The target is an ArnR1-like winged helix-turn-helix domain-containing protein from Nitrososphaerota.

Target sequence: MPLNAAGWSNRGWLEIIEFILLMCENGARKTHVMYRCNLNSKQINQYLEFLLDSGMLEMIQERPSSKRYIYKTTDLGKKFIAHYKQLASLFTKAPPPSLT

Starting nanobody, numbered sequentially along the chain: EVQLVESGGGLVQPGGSLRLSCAASDYTLSNAINGWYRQAPGKGREFVAAIFPGDITGYADSVKGRFTISRDNSKNTVYLQMNSLRAEDTAVYYCAAFDFRSGFKSYWGQGTQVTVSS

The two are predicted to dock like this:
Amino acid sequence: MPLNAAGWSNRGWLEIIEFILLMCENGARKTHVMYRCNLNSKQINQYLEFLLDSGMLEMIQERPSSKRYIYKTTDLGKKFIAHYKQLASLFTKAPPPSLT
Amino acid sequence: EVQLVESGGGLVQPGGSLRLSCAASDYTLSNAINGWYRQAPGKGREFVAAIFPGDITGYADSVKGRFTISRDNSKNTVYLQMNSLRAEDTAVYYCAAFDFRSGFKSYWGQGTQVTVSS
């Protein structure tokens, strides 16, 4: 079953972002996120890099001194979740950026 | 091409204030998440403040109550008002824009130096 079982065909990037941030609220491994999103490694890396760069996710050790790192949603990421419907409406009304 | 240009950095004494500006060309900032990030010598880059479309804002705990992010859409410019500056605020400050609409594009400025010293 694709992630769109509730009528979500052709998932939008904002929907994927919200889903990743929700999954990572209590911390999640990359492989768990990749599996749940039905994304390959290249795709999930693009999302994770963007979310890390923006400050909506952070990488932390799963336990003190653990070699394993997990992704955890920051306070900024939680603000994205809390305001998702408003943000999605505003992003979809904007014209695409100009391309050369 | 998209360019973000920071300005307003400088040398200031502890307790002082600075206002940083980030002006964009070839990109409309009001449709992106805009943020300020900083990097002190020998440290990684850290989040400072962000403003979302609809003027929803977020701050790092270390700057809450002292820094204010804002946006003037008519000037296509994002600001960071920094009050009650401390030595630990010394860093290069970078402006960024994060566009979710097409292909995970992020845009970064070249940075402006802020130095807080007695």

Every structure here, and every rise, fall or lack of change in binding, is computed rather than measured.

## Candidate 1: positions 56 and 99

After the mutations I56->N + D99->R, does binding to the target go down?

Prediction: Yes, it goes down, so the starting design remains the running best.

In the binder's CDR2 loop, I56 rests against target H83 and L87, while D99 in CDR3 only grazes target F50. The candidate cannot be placed reliably on the target. Polar asparagine may suit that surface less well than isoleucine, but the arginine could also be responsible.

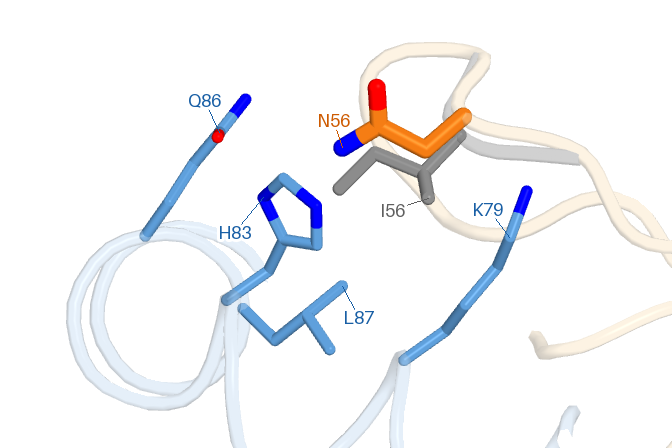
I56->N overlaid on the earlier pose near target H83 and L87, with the old side chain gray, the new one orange and target residues blue. Dashes in these pictures mark polar contacts in a single prediction; the text goes by what most predictions agree on, which may be fewer bonds.

## Candidate 2: positions 53 and 106

Which direction does binding move with P53->L + S106->K?

Prediction: Upward, and both mutations join the running best.

Binder P53 lies against target L90 and F91, whereas leucine meets H83, Q86 and L87. Binder S106 has no steady partner, but lysine forms salt bridges with target E49 and D53 and leans on F50. Pairing a positive charge with that acidic patch plausibly helps, though either mutation could drive the gain.

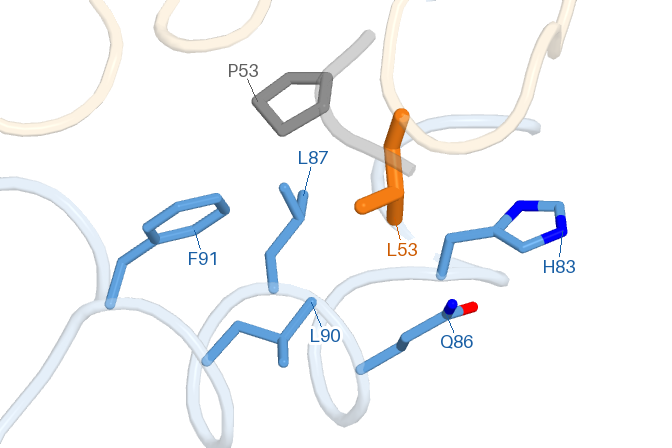
P53->L beside target H83, Q86, L87, L90 and F91.

## Candidate 3: positions 100 and 104

Does F100->R + F104->L improve complementarity at the interface?

Prediction: No, binding worsens sharply, and the pair is dropped.

In the running best, F100 touches target W13 and L14, and F104 sits against target Q46, Y47 and F50. No dependable complex emerges with the mutations. A charged arginine among hydrophobic residues is a reasonable suspect, but this candidate cannot separate the two changes.

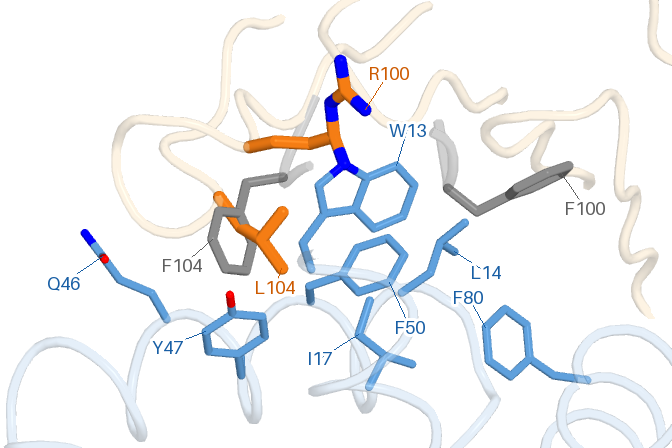
F100->R + F104->L with target W13, L14, Q46, Y47 and F50.

## Candidate 4: position 105

Would K105->S hurt how this binder sticks to the target?

Prediction: No, it likely has no real effect, and the running best keeps K105.

Lysine and serine both just brush target F50. The side chain seems to contribute too little for its length or charge to matter much.

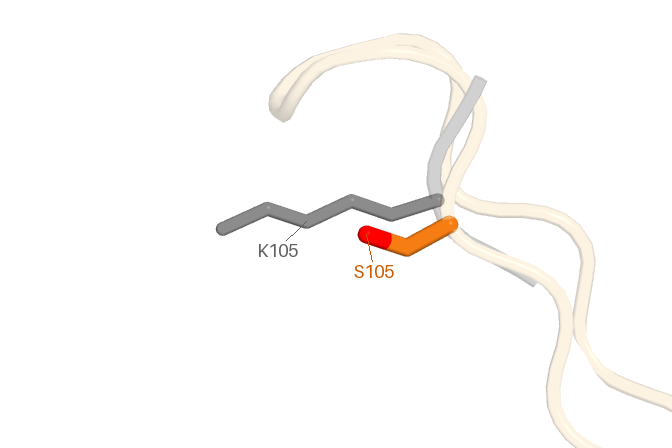
K105->S, with no target residue near enough to draw.

## Candidate 5: position 106

Does binding go down after K106->Y?

Prediction: Yes, a long way, so lysine stays.

Tyrosine is uncharged and cannot replace the salt bridges from binder K106 to target E49 and D53. The candidate has no convincing bound arrangement, which suggests that the charge matters, although the bulky ring may also fit poorly.

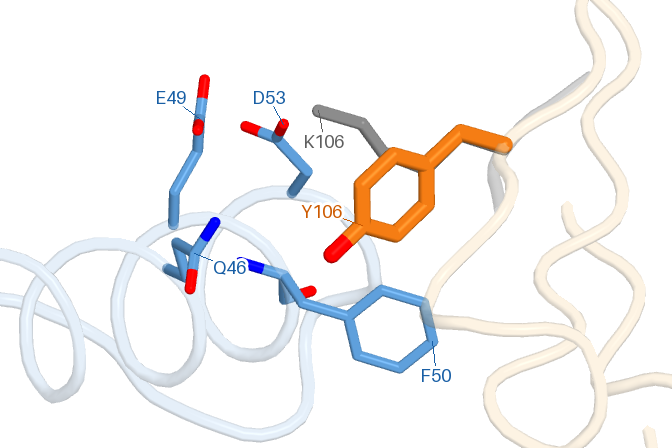
K106->Y overlaid on the earlier pose near target E49, F50 and D53.

## Candidate 6: position 100

Which way does binding move with F100->P?

Prediction: Steeply downward, and the running best is unchanged.

Proline removes the aromatic ring that meets target W13 and L14, and it restricts the backbone of CDR3. Either effect might explain why the binder's position becomes uncertain.

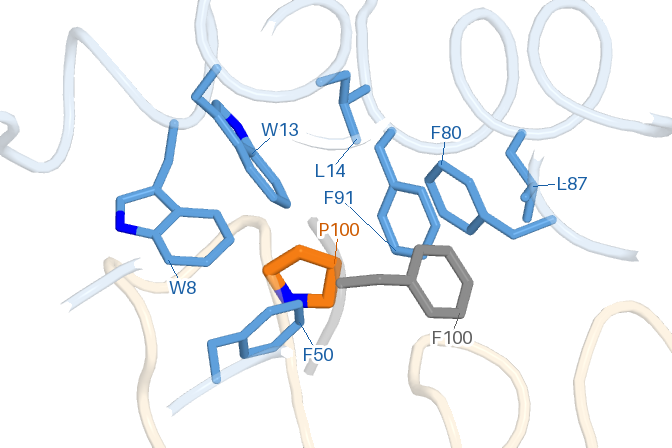
F100->P among target W13, L14, F50, F80, L87 and F91.

## Candidate 7: positions 57 and 101

Does T57->F + R101->K make the interface more complementary?

Prediction: Yes, binding improves, and both mutations are carried forward.

Binder residue 57 hydrogen-bonds to target K79 through its backbone, before and after the swap. Lysine at 101 touches target F91, as arginine does. Elsewhere, binder N31 gains contact with target F91, and binder F100 leaves target W13. The loops may be settling differently, but the contacts do not show which mutation helps.

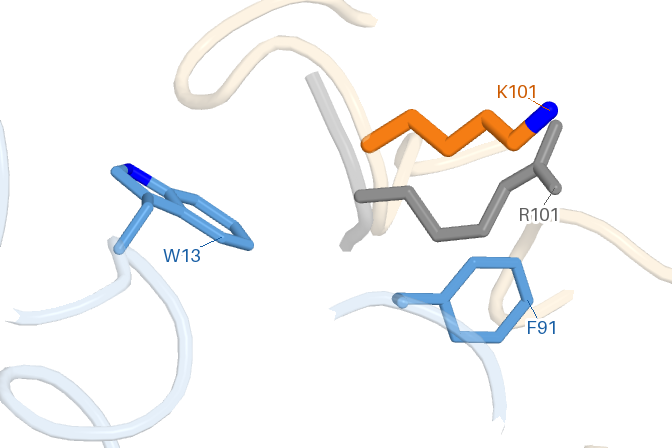
R101->K near target W13 and F91.

## Candidate 8: position 56

Would I56->M weaken the binder's hold?

Prediction: Yes, severely, so isoleucine stays.

Binder I56 now nestles against target K79 and H83, and with methionine there is no trustworthy placement. Both side chains are hydrophobic, so the site may depend on isoleucine's compact, branched shape. That would also fit the setback in candidate 1, which includes asparagine here.

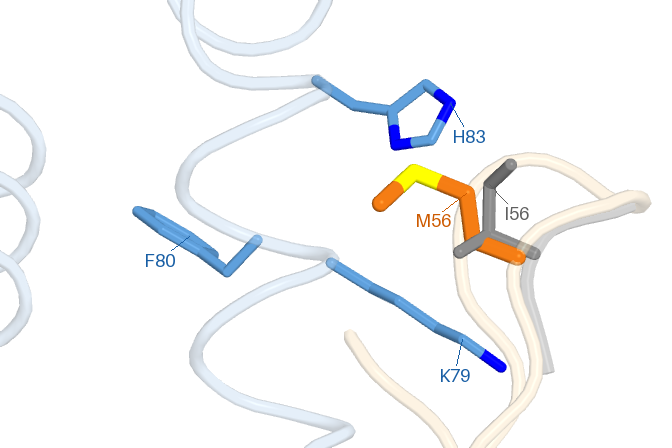
I56->M overlaid on the earlier pose beside target K79, F80 and H83.

## Candidate 9: position 53

After L53->Y, does binding drop?

Prediction: Yes, it drops heavily, and leucine is retained.

Binder L53 fits against H83, Q86 and L87 along a target helix. Tyrosine's larger, rigid ring may crowd that surface, though the resulting complex is too uncertain to show a clash.

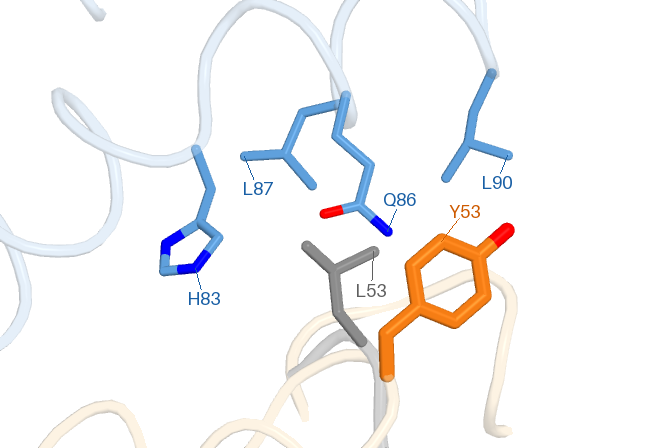
L53->Y next to target H83, Q86, L87 and L90.

## Candidate 10: position 103

In which direction does G103->N move binding?

Prediction: Far downward, so the running best keeps glycine.

Binder G103 hardly reaches target W13, yet asparagine leaves the binder without a well-defined position. Contacts alone do not explain this. Glycine may permit a tight turn or close approach that a side chain disrupts.

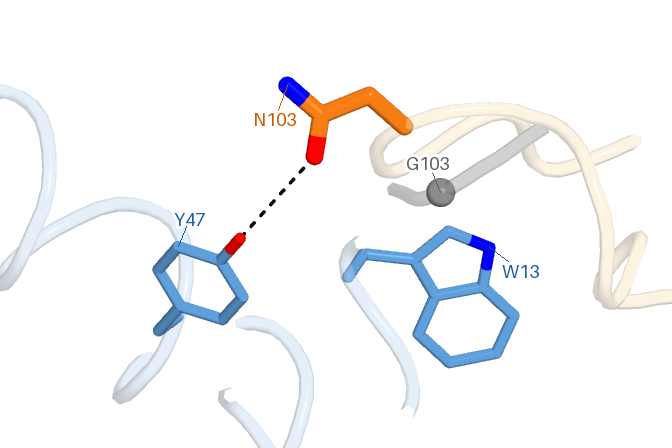
G103->N near target W13 and Y47.

## Candidate 11: position 100

Does F100->Y improve the fit with the target?

Prediction: No, binding becomes much worse, and phenylalanine stays.

In the current running best, F100 sits among target F80, L87 and F91. Tyrosine meets target L14 instead, while binder N31 loses target F91 and binder F52 loses target K79. The only chemical addition is a hydroxyl, so this hydrophobic patch seems to tolerate extra polarity or length poorly.

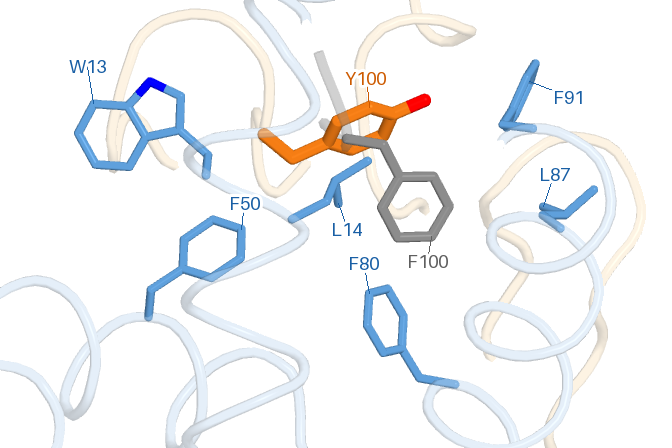
F100->Y with target L14, F80, L87 and F91.

## Candidate 12: positions 103 and 106

Would G103->Y + K106->N hurt binding?

Prediction: Yes, badly, and neither mutation is kept.

The pair puts a large ring where binder G103 skims target W13 and removes the charge that binder K106 pairs with target D53. No credible binding arrangement results. Both positions have already been sensitive to single mutations, so either could be responsible.

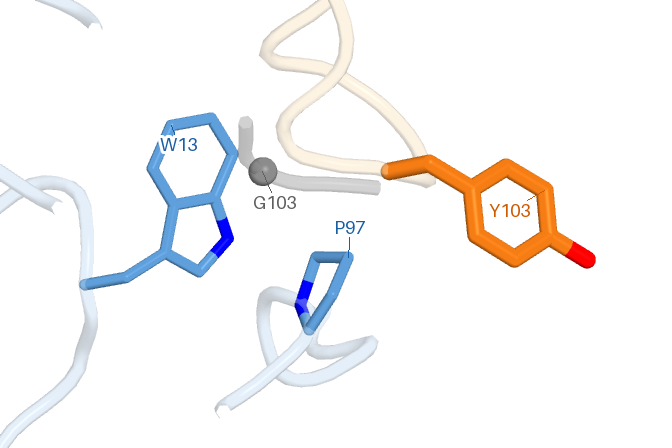
G103->Y near target W13 and P97.

## Candidate 13: position 104

With F104->L on its own, does binding go down?

Prediction: No, it goes up instead, and this becomes the running best.

Leucine touches the same target residues as phenylalanine: Q46, Y47 and F50. The contacts leave the gain unexplained, though a smaller hydrophobic side chain may settle more comfortably there. The result also points to F100->R as the likely problem in candidate 3, with the caveat that the binder has since changed elsewhere.

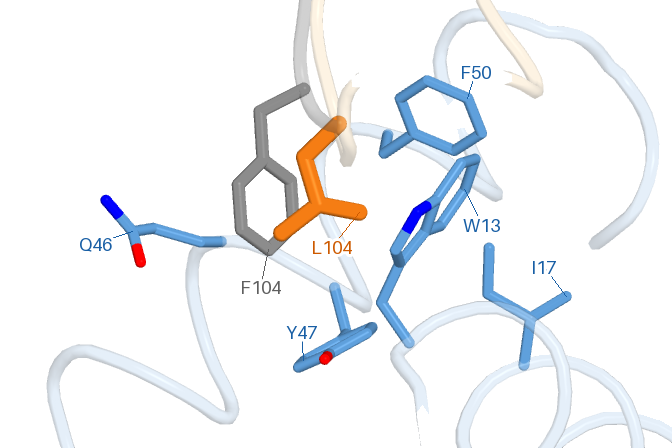
F104->L beside target W13, Q46, Y47 and F50.

## Candidate 14: position 103

With L104 in place, which way does G103->N move binding?

Prediction: Sharply downward again, so glycine remains.

Asparagine, like glycine, makes only glancing contact with target W13. The losses appear farther away: binder N31 parts from target F91, and binder K64 loses its salt bridge to target D75. A change in the loop's shape may be shifting how the whole nanobody sits.

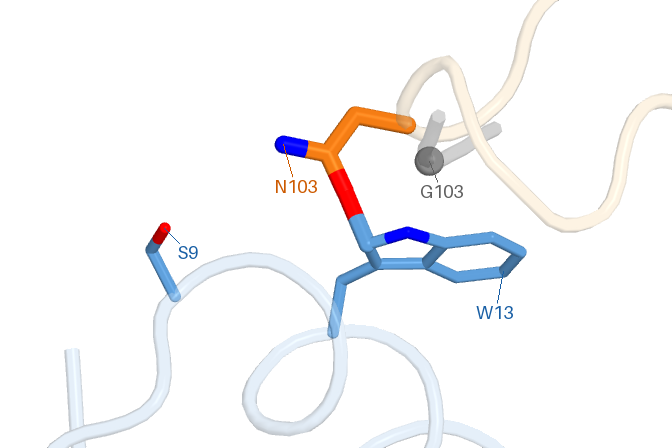
G103->N near target S9 and W13.

## Candidate 15: position 33

Does I33->L improve complementarity with the target?

Prediction: Yes, binding improves, and leucine enters the running best.

In CDR1, binder I33 touches target L76, while leucine reaches both L76 and M56. The two side chains are the same size but branch differently, which probably lets leucine cover this hydrophobic surface better. The gain comes despite losing the salt bridge from binder K64 to target D75, so that pairing appears dispensable.

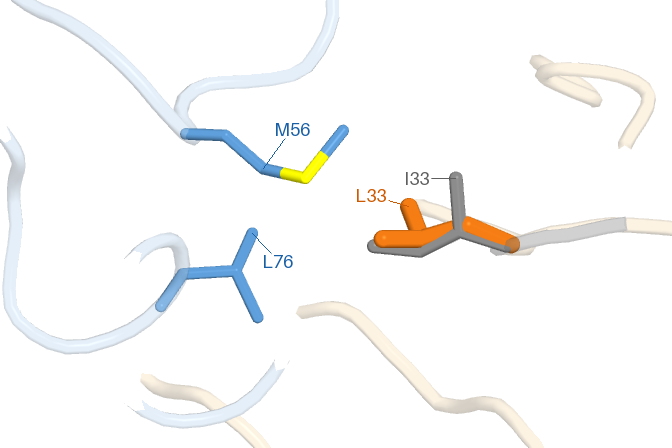
I33->L against target M56 and L76.

## Candidate 16: position 100

Would F100->I hurt how the binder sticks?

Prediction: Yes, a great deal, and the running best stands.

Isoleucine keeps contact with target F80 and F91 but trades L87 for W13. Binder K106 gains target F50, while binder N31 and L33 lose target F91 and L76, respectively. Hydrophobicity alone seems insufficient here, and the flat phenyl ring may help seat the other loops.

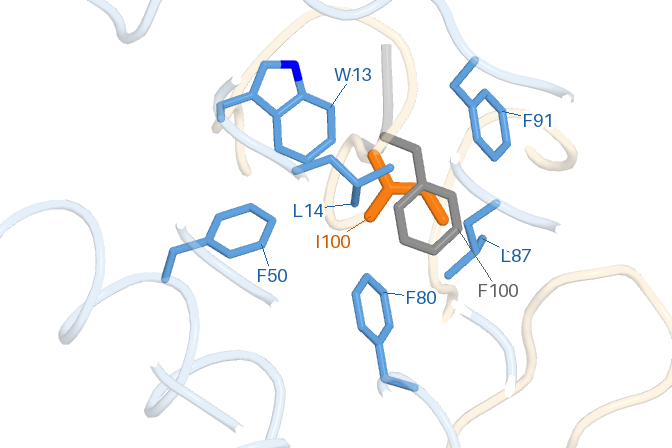
F100->I among target W13, F80, L87 and F91.

## What the predictions favor

The best design overall is candidate 15, which is predicted to bind far better than the start. It carries I33->L + P53->L + T57->F + R101->K + F104->L + S106->K.

Final sequence: EVQLVESGGGLVQPGGSLRLSCAASDYTLSNALNGWYRQAPGKGREFVAAIFLGDIFGYADSVKGRFTISRDNSKNTVYLQMNSLRAEDTAVYYCAAFDFKSGLKKYWGQGTQVTVSS

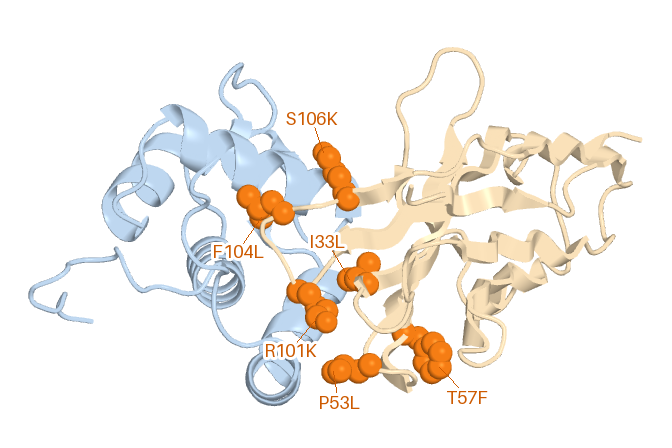
The whole final complex, with the target pale blue, the binder pale orange and side chains that differ from the start as orange spheres.

The final interface is modelled with confidence and is largely hydrophobic. In CDR3, the predictions favor phenylalanine at 100 against target F80, L87 and F91, leucine at 104 against target W13, Q46, Y47 and F50, and glycine at 103. They also favor a positive lysine at 106, opposite target E49 and D53.

In the other loops, they favor medium-sized, branched hydrophobic side chains: binder L33 on target M56 and L76, binder L53 on target H83, Q86 and L87, and binder I56 on target K79 and H83. Binder F57 and K101 are supported only as a pair.

Several untested binder residues also carry the modelled interface. Y37 hydrogen-bonds to the backbone of target S54, F47 and A50 cover target L76, F52 meets target K79, F80 and L87, and F98 lies on target F50, D53 and S54.

The predictions argue against replacing binder F100, adding a side chain at 103, removing the charge at 106, or putting tyrosine at 53 or methionine at 56. Shape appears to matter as much as chemical class for this target, since even conservative swaps can carry a large predicted cost.